# Antibody Fv mutations against ribosomal RNA large subunit methyltransferase H

Target, from Alphaproteobacteria: MKYNIYAIGNMRRSPEAEIFLKYSKRIKNIEFFEYVSNFDEKNKKINDESKKLLSMIKNNGKKILLDEKGKILSSFEFSKLISDWRNHGHNIINFLIGGADGVNENISKNVDLTISLSNMTFPHMIARIVLVEQIYRSETIINNHPYHKI

Starting Fv: VH: EVQLVESGGALVQPGRSLRLSCAASGFSVSRFDMHWVRQAPGKGLEWVSGIEGDDGDIGYADSVKGRFTISRDNAKNSLYLQVNSLRAEDTALYYCVKDGGSGLPGVKPIGNFSYWGQGTLVTVSS VL: DIVMTQFPLSLPVTPGEPASISCRSSQSLLYSGGNYYLDWYLQKPGQSPQLLIYLLSNRASGVPDRFSGSGSGTDFTLKISRVEAEDVGVYYCMQDLEGWTFGQGTRLEIK

Structure prediction before any mutation:
Amino acid sequence: MKYNIYAIGNMRRSPEAEIFLKYSKRIKNIEFFEYVSNFDEKNKKINDESKKLLSMIKNNGKKILLDEKGKILSSFEFSKLISDWRNHGHNIINFLIGGADGVNENISKNVDLTISLSNMTFPHMIARIVLVEQIYRSETIINNHPYHKI
Amino acid sequence: EVQLVESGGALVQPGRSLRLSCAASGFSVSRFDMHWVRQAPGKGLEWVSGIEGDDGDIGYADSVKGRFTISRDNAKNSLYLQVNSLRAEDTALYYCVKDGGSGLPGVKPIGNFSYWGQGTLVTVSS
Amino acid sequence: DIVMTQFPLSLPVTPGEPASISCRSSQSLLYSGGNYYLDWYLQKPGQSPQLLIYLLSNRASGVPDRFSGSGSGTDFTLKISRVEAEDVGVYYCMQDLEGWTFGQGTRLEIK
């Protein structure tokens, strides 16, 4: 499985970034892309960011939008989603993470699924850490590691 | 389109002060890391000072600490360098630089490149 | 502070021939996660510096593929596979791990 993470906003060097890097190293086939819009006006910025998130995807893989209003999955449900797609020949998953002000409506019409990592609101750095940890956890569940056998 | 236009360079005597300005367009100076880099005539590039976006940290080269102050005005979308107690060795072309965001290892910044202005000349001569 | 040392400082080249510029840092430029924070800039005569290579080996937009960056630890190299007349200027390596520090520059000239 190839994972691509497309996110709005720069990750700065920080303790949070070190945690992000530790988890991302555990995933064999993952790439990260980031974009910062040059627009200041909120609506122009959101539209530019939403358009850019979609246009950065150069493959026919599945598209998952992370949004607080998305479907909430358990770690096991998330791993099953990945496993089911892999078993049906879908070998690329593209995750989309919007900026602090969210995304426009057009992006949700152009993705395969919208999910939420929690009912809680997270800073975007924390959301990125949680995503890569859950991707790693899903790979361990799929590969029948000890945590998978409860 | 990203543009950076420096101004405020002049011929001045040692010990004087100047305020260098950089008018930015095509992006918000508040959200990006910005730098001043200088180049003495016929010499190489020297980093002078930087200010992080999103109200982040400020840094100075040892050669200018205590004499130079970097700041920005978000309402005017401008970067400033206050240069005090000028010395002959401060004679240089001063560039305003928008950082391209080197990012974290393994993270690819898309469409976010470094941009340099044309520079403003400061000459310190008695 | 991290010191950057370039060599050679002057590089006369015949057009069509390869060129190689070396850069050495006083400490490793590797950040957690395995990338080197080493950039290359070109300053053409009468122009502002322009970015060529970022994070060791990634070409900036519009940079021809005849330019390549490589290295590890403290030793880094910029290669030009076939030098063209438009490649004349001064090449700088820069570290972006702890502030910014530039090498002294390498002046590439056509023989």
């Amino acid at each position: 499985m190839k994972y691509n993470i497309y996110a709005i906003g720069n990750m700065r060097r920080s303790p949070e970034a070190e945690i992000f890097l530790k988890y991302s190293k555990r995933i064999k086939n993952i790439e990260f892309f980031e974009y910062v819009s040059n627009f200041d006006e909120k609506n122009k910025k959101i539209n530019d960011e939403s358009k850019k998130l979609l246009s950065m995807i150069k493959n026919n893989g599945k598209k998952i939008l992370l949004d607080e209003k998305g479907k909430i999955l358990s770690s096991f449900e998330f791993s099953k989603l990945i496993s089911d797609w892999r078993n049906h020949g879908h070998n690329i998953i593209n995750f989309l993470i919007g900026g602090a002000d969210g995304v426009n409506e057009n992006i949700s019409k152009n993705v395969d699924l919208t999910i939420s990592l929690s009912n809680m609101t997270f800073p975007h750095m924390i959301a990125r850490i949680v995503l890569v940890e859950q991707i790693y956890r899903s790979e361990t569940i799929i590969n029948n590691h000890p945590y998978h056998k409860i | 389109e990203v543009q950076l236009v420096e101004s405020g360079g002049a011929l001045v005597q040692p010990g004087r002060s100047l305020r260098l300005s950089c008018a930015a367009s095509g992006f918000s100076v508040s959200r990006f890391d910005m730098h001043w880099v200088r180049q003495a005539p016929g010499k190489g590039l020297e980093w002078v000072s930087g200010i992080e976006g999103d109200d982040g940290d400020i840094g100075y080269a040892d050669s200018v600490k205590g004499r130079f102050t970097i700041s920005r005005d978000n309402a005017k979308n401008s970067l400033y360098l206050q240069v005090n107690s000028l010395r002959a060795e401060d004679t240089a072309l001063y560039y305003c630089v928008k950082d391209g965001g080197s990012g974290l290892p393994g993270v690819k910044p898309i469409g976010n490149f470094s941009y340099w202005g044309q520079g403003t000349l400061v000459t310190v001569s008695s | 502070d991290i010191v950057m040392t370039q060599f050679p400082l002057s590089l006369p080249v015949t057009p069509g021939e390869p060129a190689s510029i070396s850069c050495r840092s006083s400490q490793s430029l590797l950040y957690s996660g395995g990338n080197y924070y080493l950039d290359w800039y070109l300053q053409k005569p009468g122009q502002s510096p322009q970015l060529l290579i970022y994070l060791l080996s990634n070409r900036a937009s519009g940079v021809p593929d005849r330019f390549s960056g490589s290295g590890s630890g403290t030793d880094f190299t910029l290669k030009i596979s076939r030098v063209e007349a438009e490649d004349v200027g001064v090449y700088y390596c820069m570290q972006d791990l702890e502030g910014w520090t530039f090498g002294q520059g390498t002046r590439l000239e056509i023989k």

The site combined the target's Asn10–Ser14 loop, a helix including Leu21 and Lys25, and a Glu31–Tyr35 strand leading into the Val36–Asp40 loop. Residues labelled heavy or light belong to the antibody, numbered sequentially along each chain; all others are the target's. Every structure and outcome here was computed, not measured. Each design was made from the running best and compared with it.

## Heavy leucine 104 to aspartate, light serine 32 to tryptophan

Predicted affinity fell sharply. Heavy Leu104 in CDR-H3 had rested against Met11, Arg13 and Ala17, while light Ser32 grazed Leu21 and Lys25. No reliable binding mode emerged, but putting a charge into a largely greasy contact was plausibly costly.

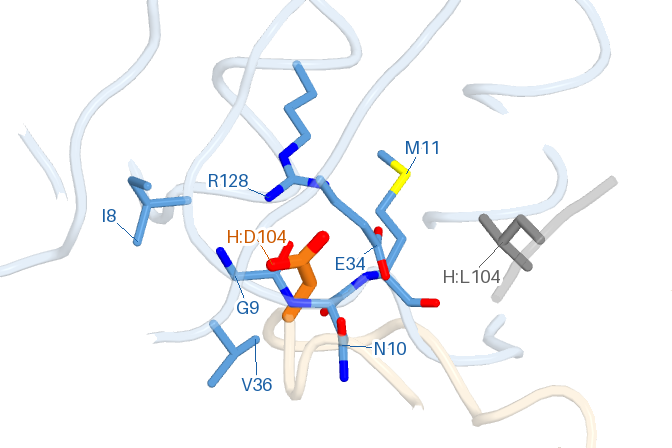
Heavy leucine 104 to aspartate, overlaid on the earlier pose near Asn10, Met11 and Glu34, with the old side chain gray, the new orange and target residues blue. In every panel, a dashed line is a polar contact in that particular model; a bond that most other predictions lack is treated as absent in the text.

## Heavy aspartate 54 to glutamate, heavy lysine 108 to proline

This design ranked far worse and could not be placed with confidence. Heavy Asp54 had formed a salt bridge with Arg12. Heavy Lys108 had formed one with Glu31 and hydrogen-bonded, backbone to backbone, with Phe32 and Glu34. Proline lacks both the charge and the amide hydrogen, so it probably disrupted that strand pairing.

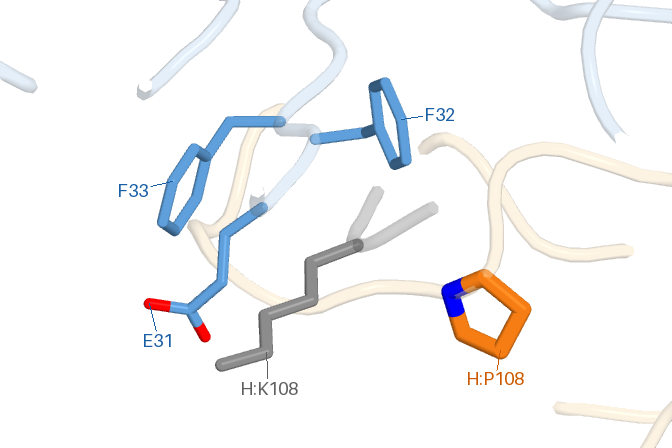
Heavy lysine 108 to proline, beside Glu31, Phe32 and Phe33.

## Heavy aspartate 33 to glutamate, heavy glycine 53 to alanine

Predicted affinity held about level, and the starting design remained the running best. Heavy Glu33 lost the aspartate's salt bridge to Arg12, which heavy Ala53, like the glycine, only brushed. That bridge seemed dispensable here.

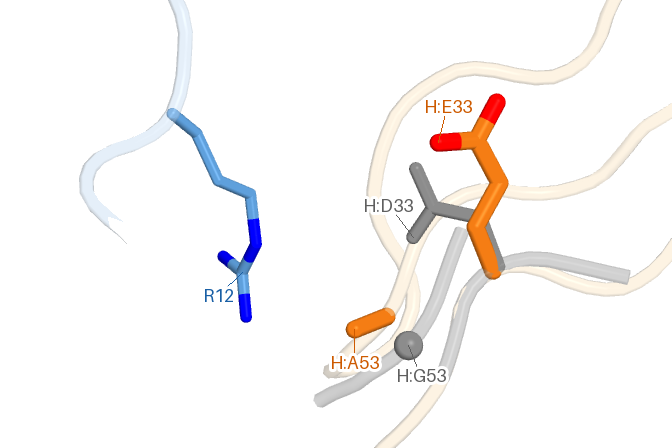
Heavy glycine 53 to alanine and aspartate 33 to glutamate, near Arg12.

## Heavy lysine 98 to threonine, heavy lysine 108 to arginine

The modelled interaction got much weaker, leaving no dependable pose. Heavy Lys98 had hardly reached Asn38 but may have supported the base of CDR-H3. Arginine preserved the charge that heavy Lys108 offered Glu31, so the contacts did not explain the drop.

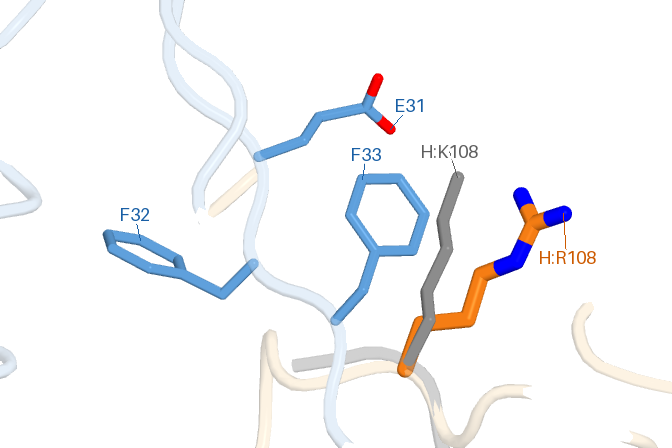
Heavy lysine 108 to arginine, with Glu31, Phe32 and Phe33.

## Heavy isoleucine 110 to threonine, light leucine 97 to tyrosine

The design was predicted to bind more weakly. Heavy Thr110 kept the backbone bond to Glu34 and the contact with Met56 but lost Phe33, perhaps being too polar for that patch. Light Tyr97 retained the backbone bond to Arg13. Elsewhere, heavy Asp54 lost its salt bridge to Arg12.

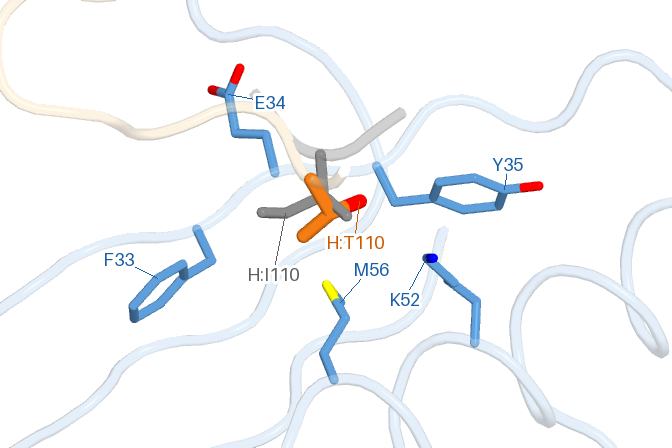
Heavy isoleucine 110 to threonine, near Phe33, Glu34 and Met56.

## Heavy phenylalanine 32 to leucine, light aspartate 96 to asparagine

The modelled interface deteriorated. Heavy Leu32 still lay against Val36. Light Asn96 kept the backbone bond to Arg13 but, being neutral, gave up the salt bridge, the likeliest cost.

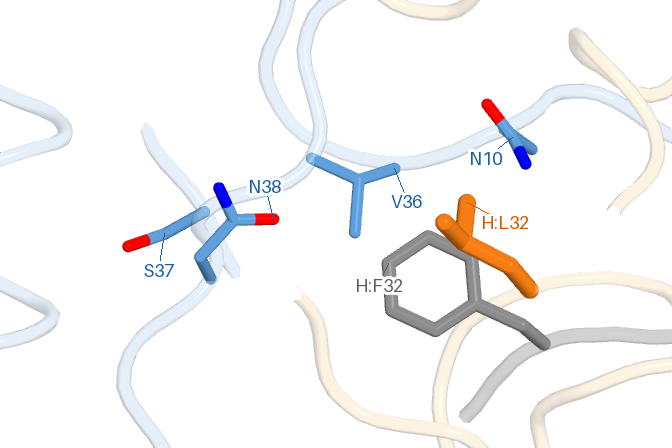
Heavy phenylalanine 32 to leucine, near Val36 and Asn38.

## Heavy serine 28 to glutamine, heavy arginine 31 to isoleucine

Predicted affinity fell steeply, and the placement became uncertain. In CDR-H1, heavy Ser28 had touched Asp40, and heavy Arg31 had hydrogen-bonded to the backbone of Ser37 and Phe39. An isoleucine side chain cannot donate such bonds, which may have outweighed removing a positive charge near Lys45.

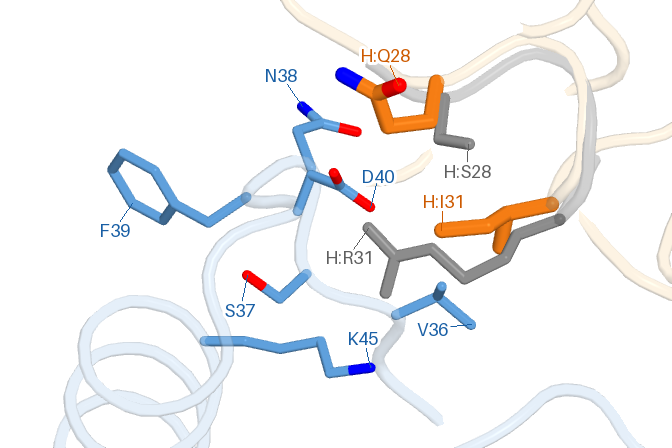
Heavy arginine 31 to isoleucine and serine 28 to glutamine, along Val36–Asp40 and Lys45.

## Light serine 32 to tyrosine, light glycine 33 to tyrosine

The modelled interface improved, and this design became the running best. The small CDR-L1 residues had only skimmed the helix. Light Tyr32 now met Glu18, while light Tyr33 lay across Leu21, Lys22 and Lys25, bonding to Lys25 through its backbone. The rings probably helped by covering leucine and the hydrocarbon stems of the charged residues.

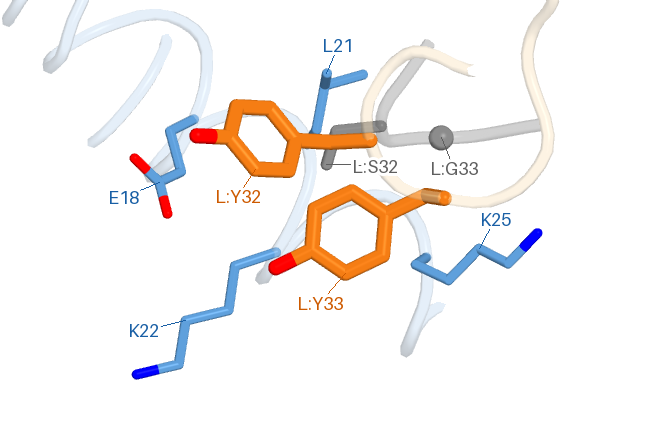
Light glycine 33 and serine 32, each to tyrosine, facing Glu18, Leu21, Lys22 and Lys25.

## Heavy serine 28 to asparagine, heavy proline 105 to isoleucine

This pair ranked far worse, with no trustworthy pose. In the running best, heavy Ser28 hydrogen-bonded to Asp40 and heavy Pro105 just reached Leu21. Losing the proline may have loosened CDR-H3, though neither mutation was tested alone.

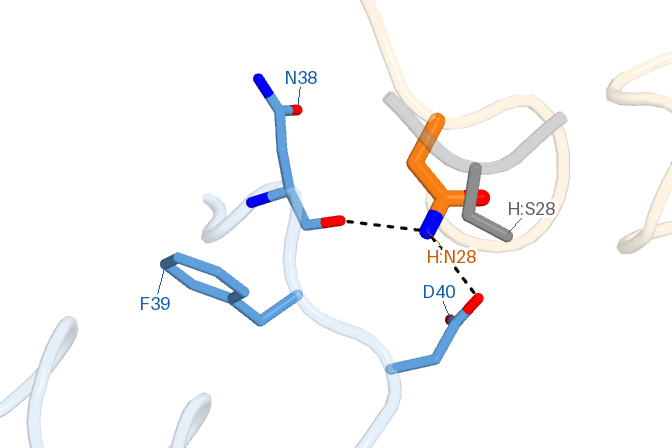
Heavy serine 28 to asparagine, beside Asn38, Phe39 and Asp40.

## Heavy aspartate 33 to tryptophan, heavy isoleucine 110 to tyrosine

Much weaker binding was predicted, and no convincing complex formed. Heavy Asp33 had paired with Arg12, and heavy Ile110 had nestled against Phe33 and Met56. Since the salt bridge had been lost harmlessly before, crowding by either ring seemed more likely.

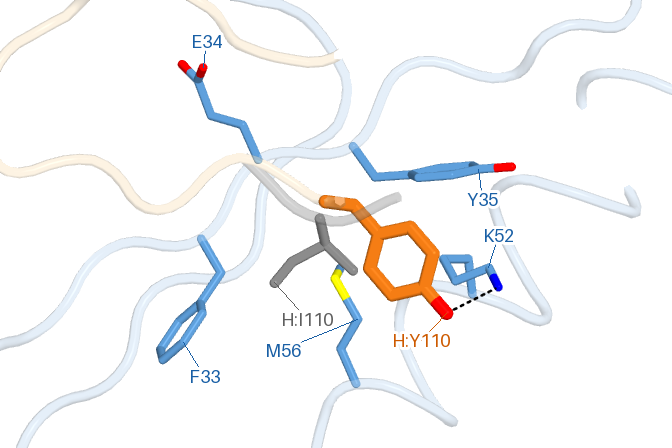
Heavy isoleucine 110 to tyrosine, near Phe33, Lys52 and Met56.

## Heavy glycine 101 to arginine, light tyrosine 37 to leucine

The modelled interaction got weaker. Heavy Arg101 stayed at the fringe of Asn10. Light Leu37 largely lost the tyrosine's contact with Arg13, and light Leu97 lost its backbone bond there. New hydrogen bonds from heavy Ser102 to Met11 and Glu34, and from heavy Gly103 to Arg13, apparently did not compensate.

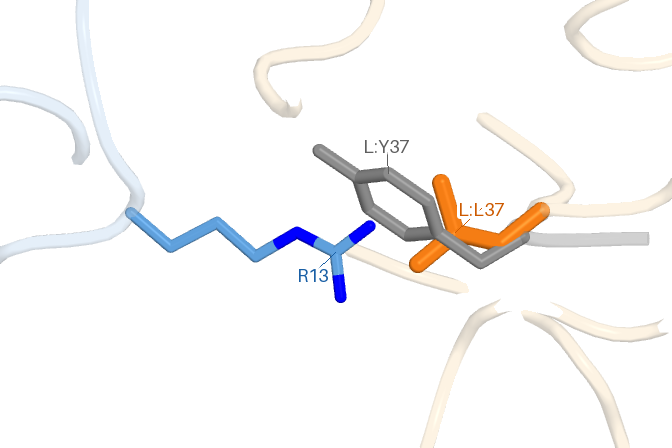
Light tyrosine 37 to leucine, next to Arg13.

## Light tyrosine 33 to serine, light leucine 97 to arginine

The design ranked far worse. Light Ser33 gave up most of the helix contact, although light Tyr32 picked up Leu21. Light Arg97 lost the backbone bond to Arg13, possibly through charge repulsion. Light Tyr31 also left Arg13, and heavy Arg31 lost its bond to Phe39.

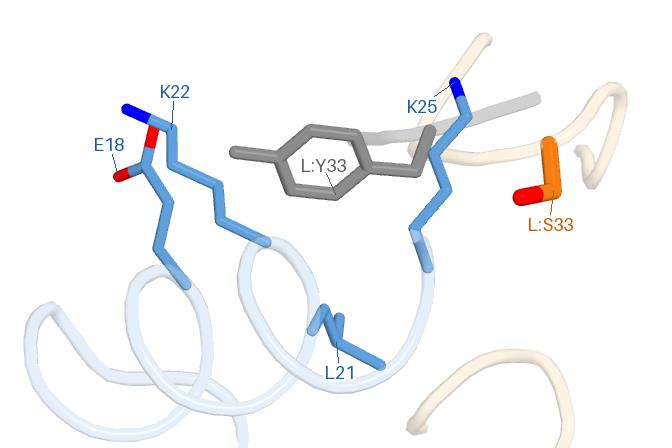
Light tyrosine 33 to serine, facing Leu21, Lys22 and Lys25.

## Heavy glutamate 52 to leucine, heavy glycine 53 to aspartate

Predicted affinity fell a long way, and the pose was unresolved. Both CDR-H2 residues had only skirted Arg12, so direct contacts explained little. Position 53 had accepted alanine, but aspartate beside heavy Asp54 may have strained the loop.

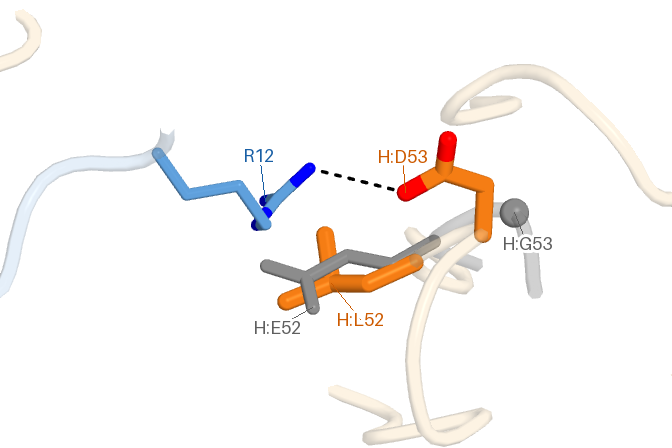
Heavy glutamate 52 to leucine and glycine 53 to aspartate, near Arg12.

## Heavy serine 28 to tyrosine, heavy lysine 108 to tyrosine

The modelled interface deteriorated badly, and the antibody shifted. Heavy Tyr28 traded the Asp40 hydrogen bond for contact with Asn38. Heavy Tyr108 kept the backbone pairing but lost the Glu31 salt bridge. Heavy Ile110 came away from Phe33, Glu34 and Met56, a loss that new light-chain contacts with Pro15 and Glu18 seemingly could not offset.

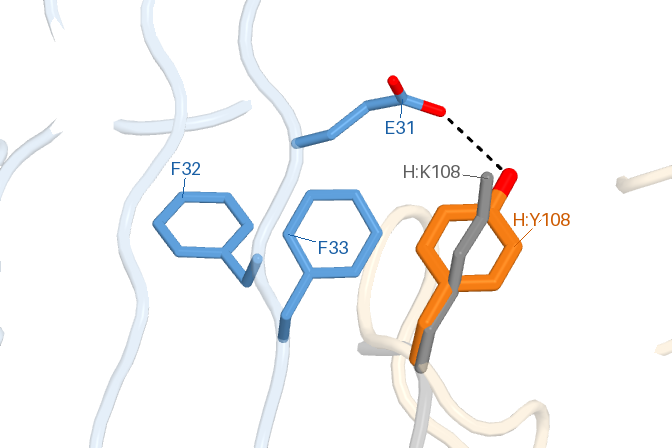
Heavy lysine 108 to tyrosine, beside Glu31, Phe32 and Phe33.

## Heavy valine 107 to lysine, light tyrosine 37 to glutamine

This design was predicted to bind far more weakly and had no credible pose. Heavy Val107 had sat against Phe32 and Glu34, where a long, charged side chain may not fit. Glutamine also removed the light-chain ring from Arg13.

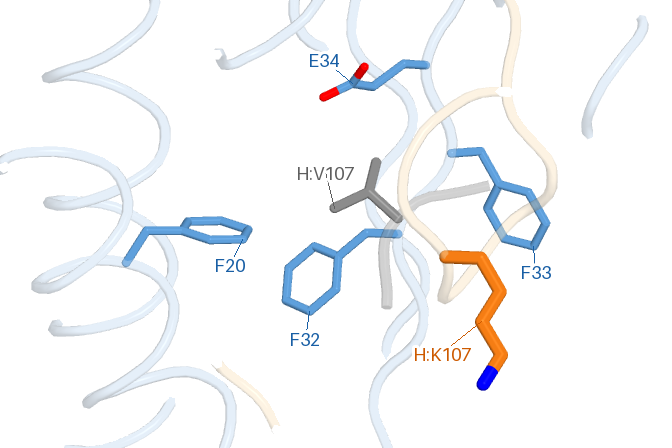
Heavy valine 107 to lysine, overlaid on the earlier pose near Phe20, Phe32 and Glu34.

## Heavy glycine 101 to serine, heavy glycine 103 to tyrosine

Predicted affinity fell. Heavy Ser101 remained marginal to Asn10, and heavy Tyr103 made no lasting contact where glycine had brushed Met11 and Arg13. The glycines may have allowed a backbone shape that CDR-H3 needed.

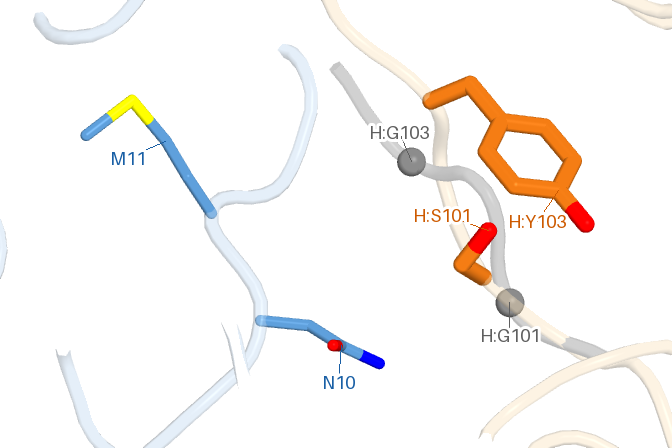
Heavy glycine 101 to serine and glycine 103 to tyrosine, near Asn10 and Met11.

## Heavy serine 28 to glutamine, heavy isoleucine 110 to valine

The modelled interaction got stronger, giving a new running best. Heavy Gln28 exchanged serine's hydrogen bond to Asp40 for one to the Asn38 backbone, while still touching Asp40. Heavy Val110, nonpolar unlike threonine, kept Phe33, Met56 and the Glu34 backbone bond. Neither mutation could be credited alone, but glutamine's presence here suggested that its earlier partner, heavy Ile31, had caused that decline.

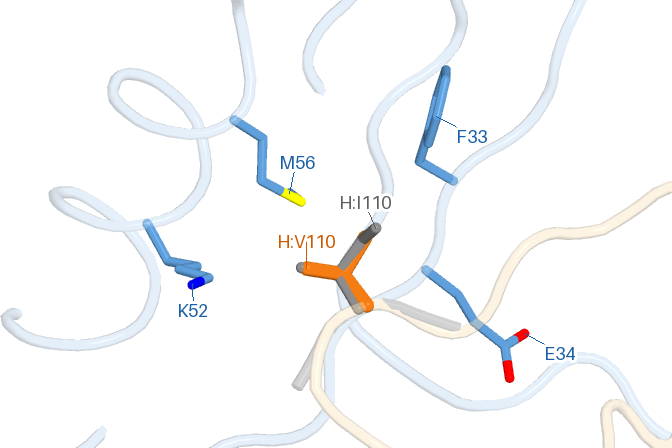
Heavy isoleucine 110 to valine, near Phe33, Glu34 and Met56.

## The final design and what the target favored

That last design was the best overall, carrying heavy Gln28 and Val110 with light Tyr32 and Tyr33. It ranked far better than the start, with moderate confidence in its predicted interface.

Final Fv: VH: EVQLVESGGALVQPGRSLRLSCAASGFQVSRFDMHWVRQAPGKGLEWVSGIEGDDGDIGYADSVKGRFTISRDNAKNSLYLQVNSLRAEDTALYYCVKDGGSGLPGVKPVGNFSYWGQGTLVTVSS VL: DIVMTQFPLSLPVTPGEPASISCRSSQSLLYYYGNYYLDWYLQKPGQSPQLLIYLLSNRASGVPDRFSGSGSGTDFTLKISRVEAEDVGVYYCMQDLEGWTFGQGTRLEIK

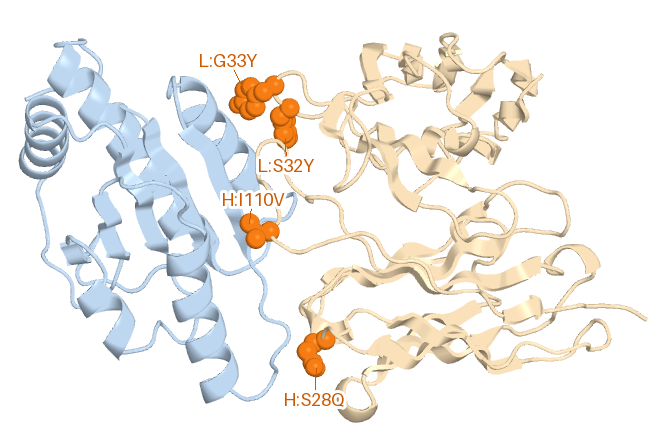
The final complex, target pale blue and antibody pale orange, with mutated side chains as orange spheres.

Because mutations came in pairs, single-position preferences remained inferences. Along the target's strand, the predictions favored CDR-H3 backbone pairing, heavy Lys108 opposite Glu31, and compact hydrophobic residues at heavy 107 and 110, with heavy Leu104 against Met11. They favored tyrosines at light 32 and 33 over the helix, and light Tyr31, Tyr37 and acidic Asp96 around Arg13. Heavy Asp54 paired with Arg12, while long polar side chains, heavy Gln28 and Arg31, suited the Val36–Asp40 loop.

The predictions disfavored charge in the hydrophobic contacts, large rings at heavy 33, 108 or 110, a positive residue at light 97, and replacing the glycines at heavy 101 and 103 or the proline at heavy 105.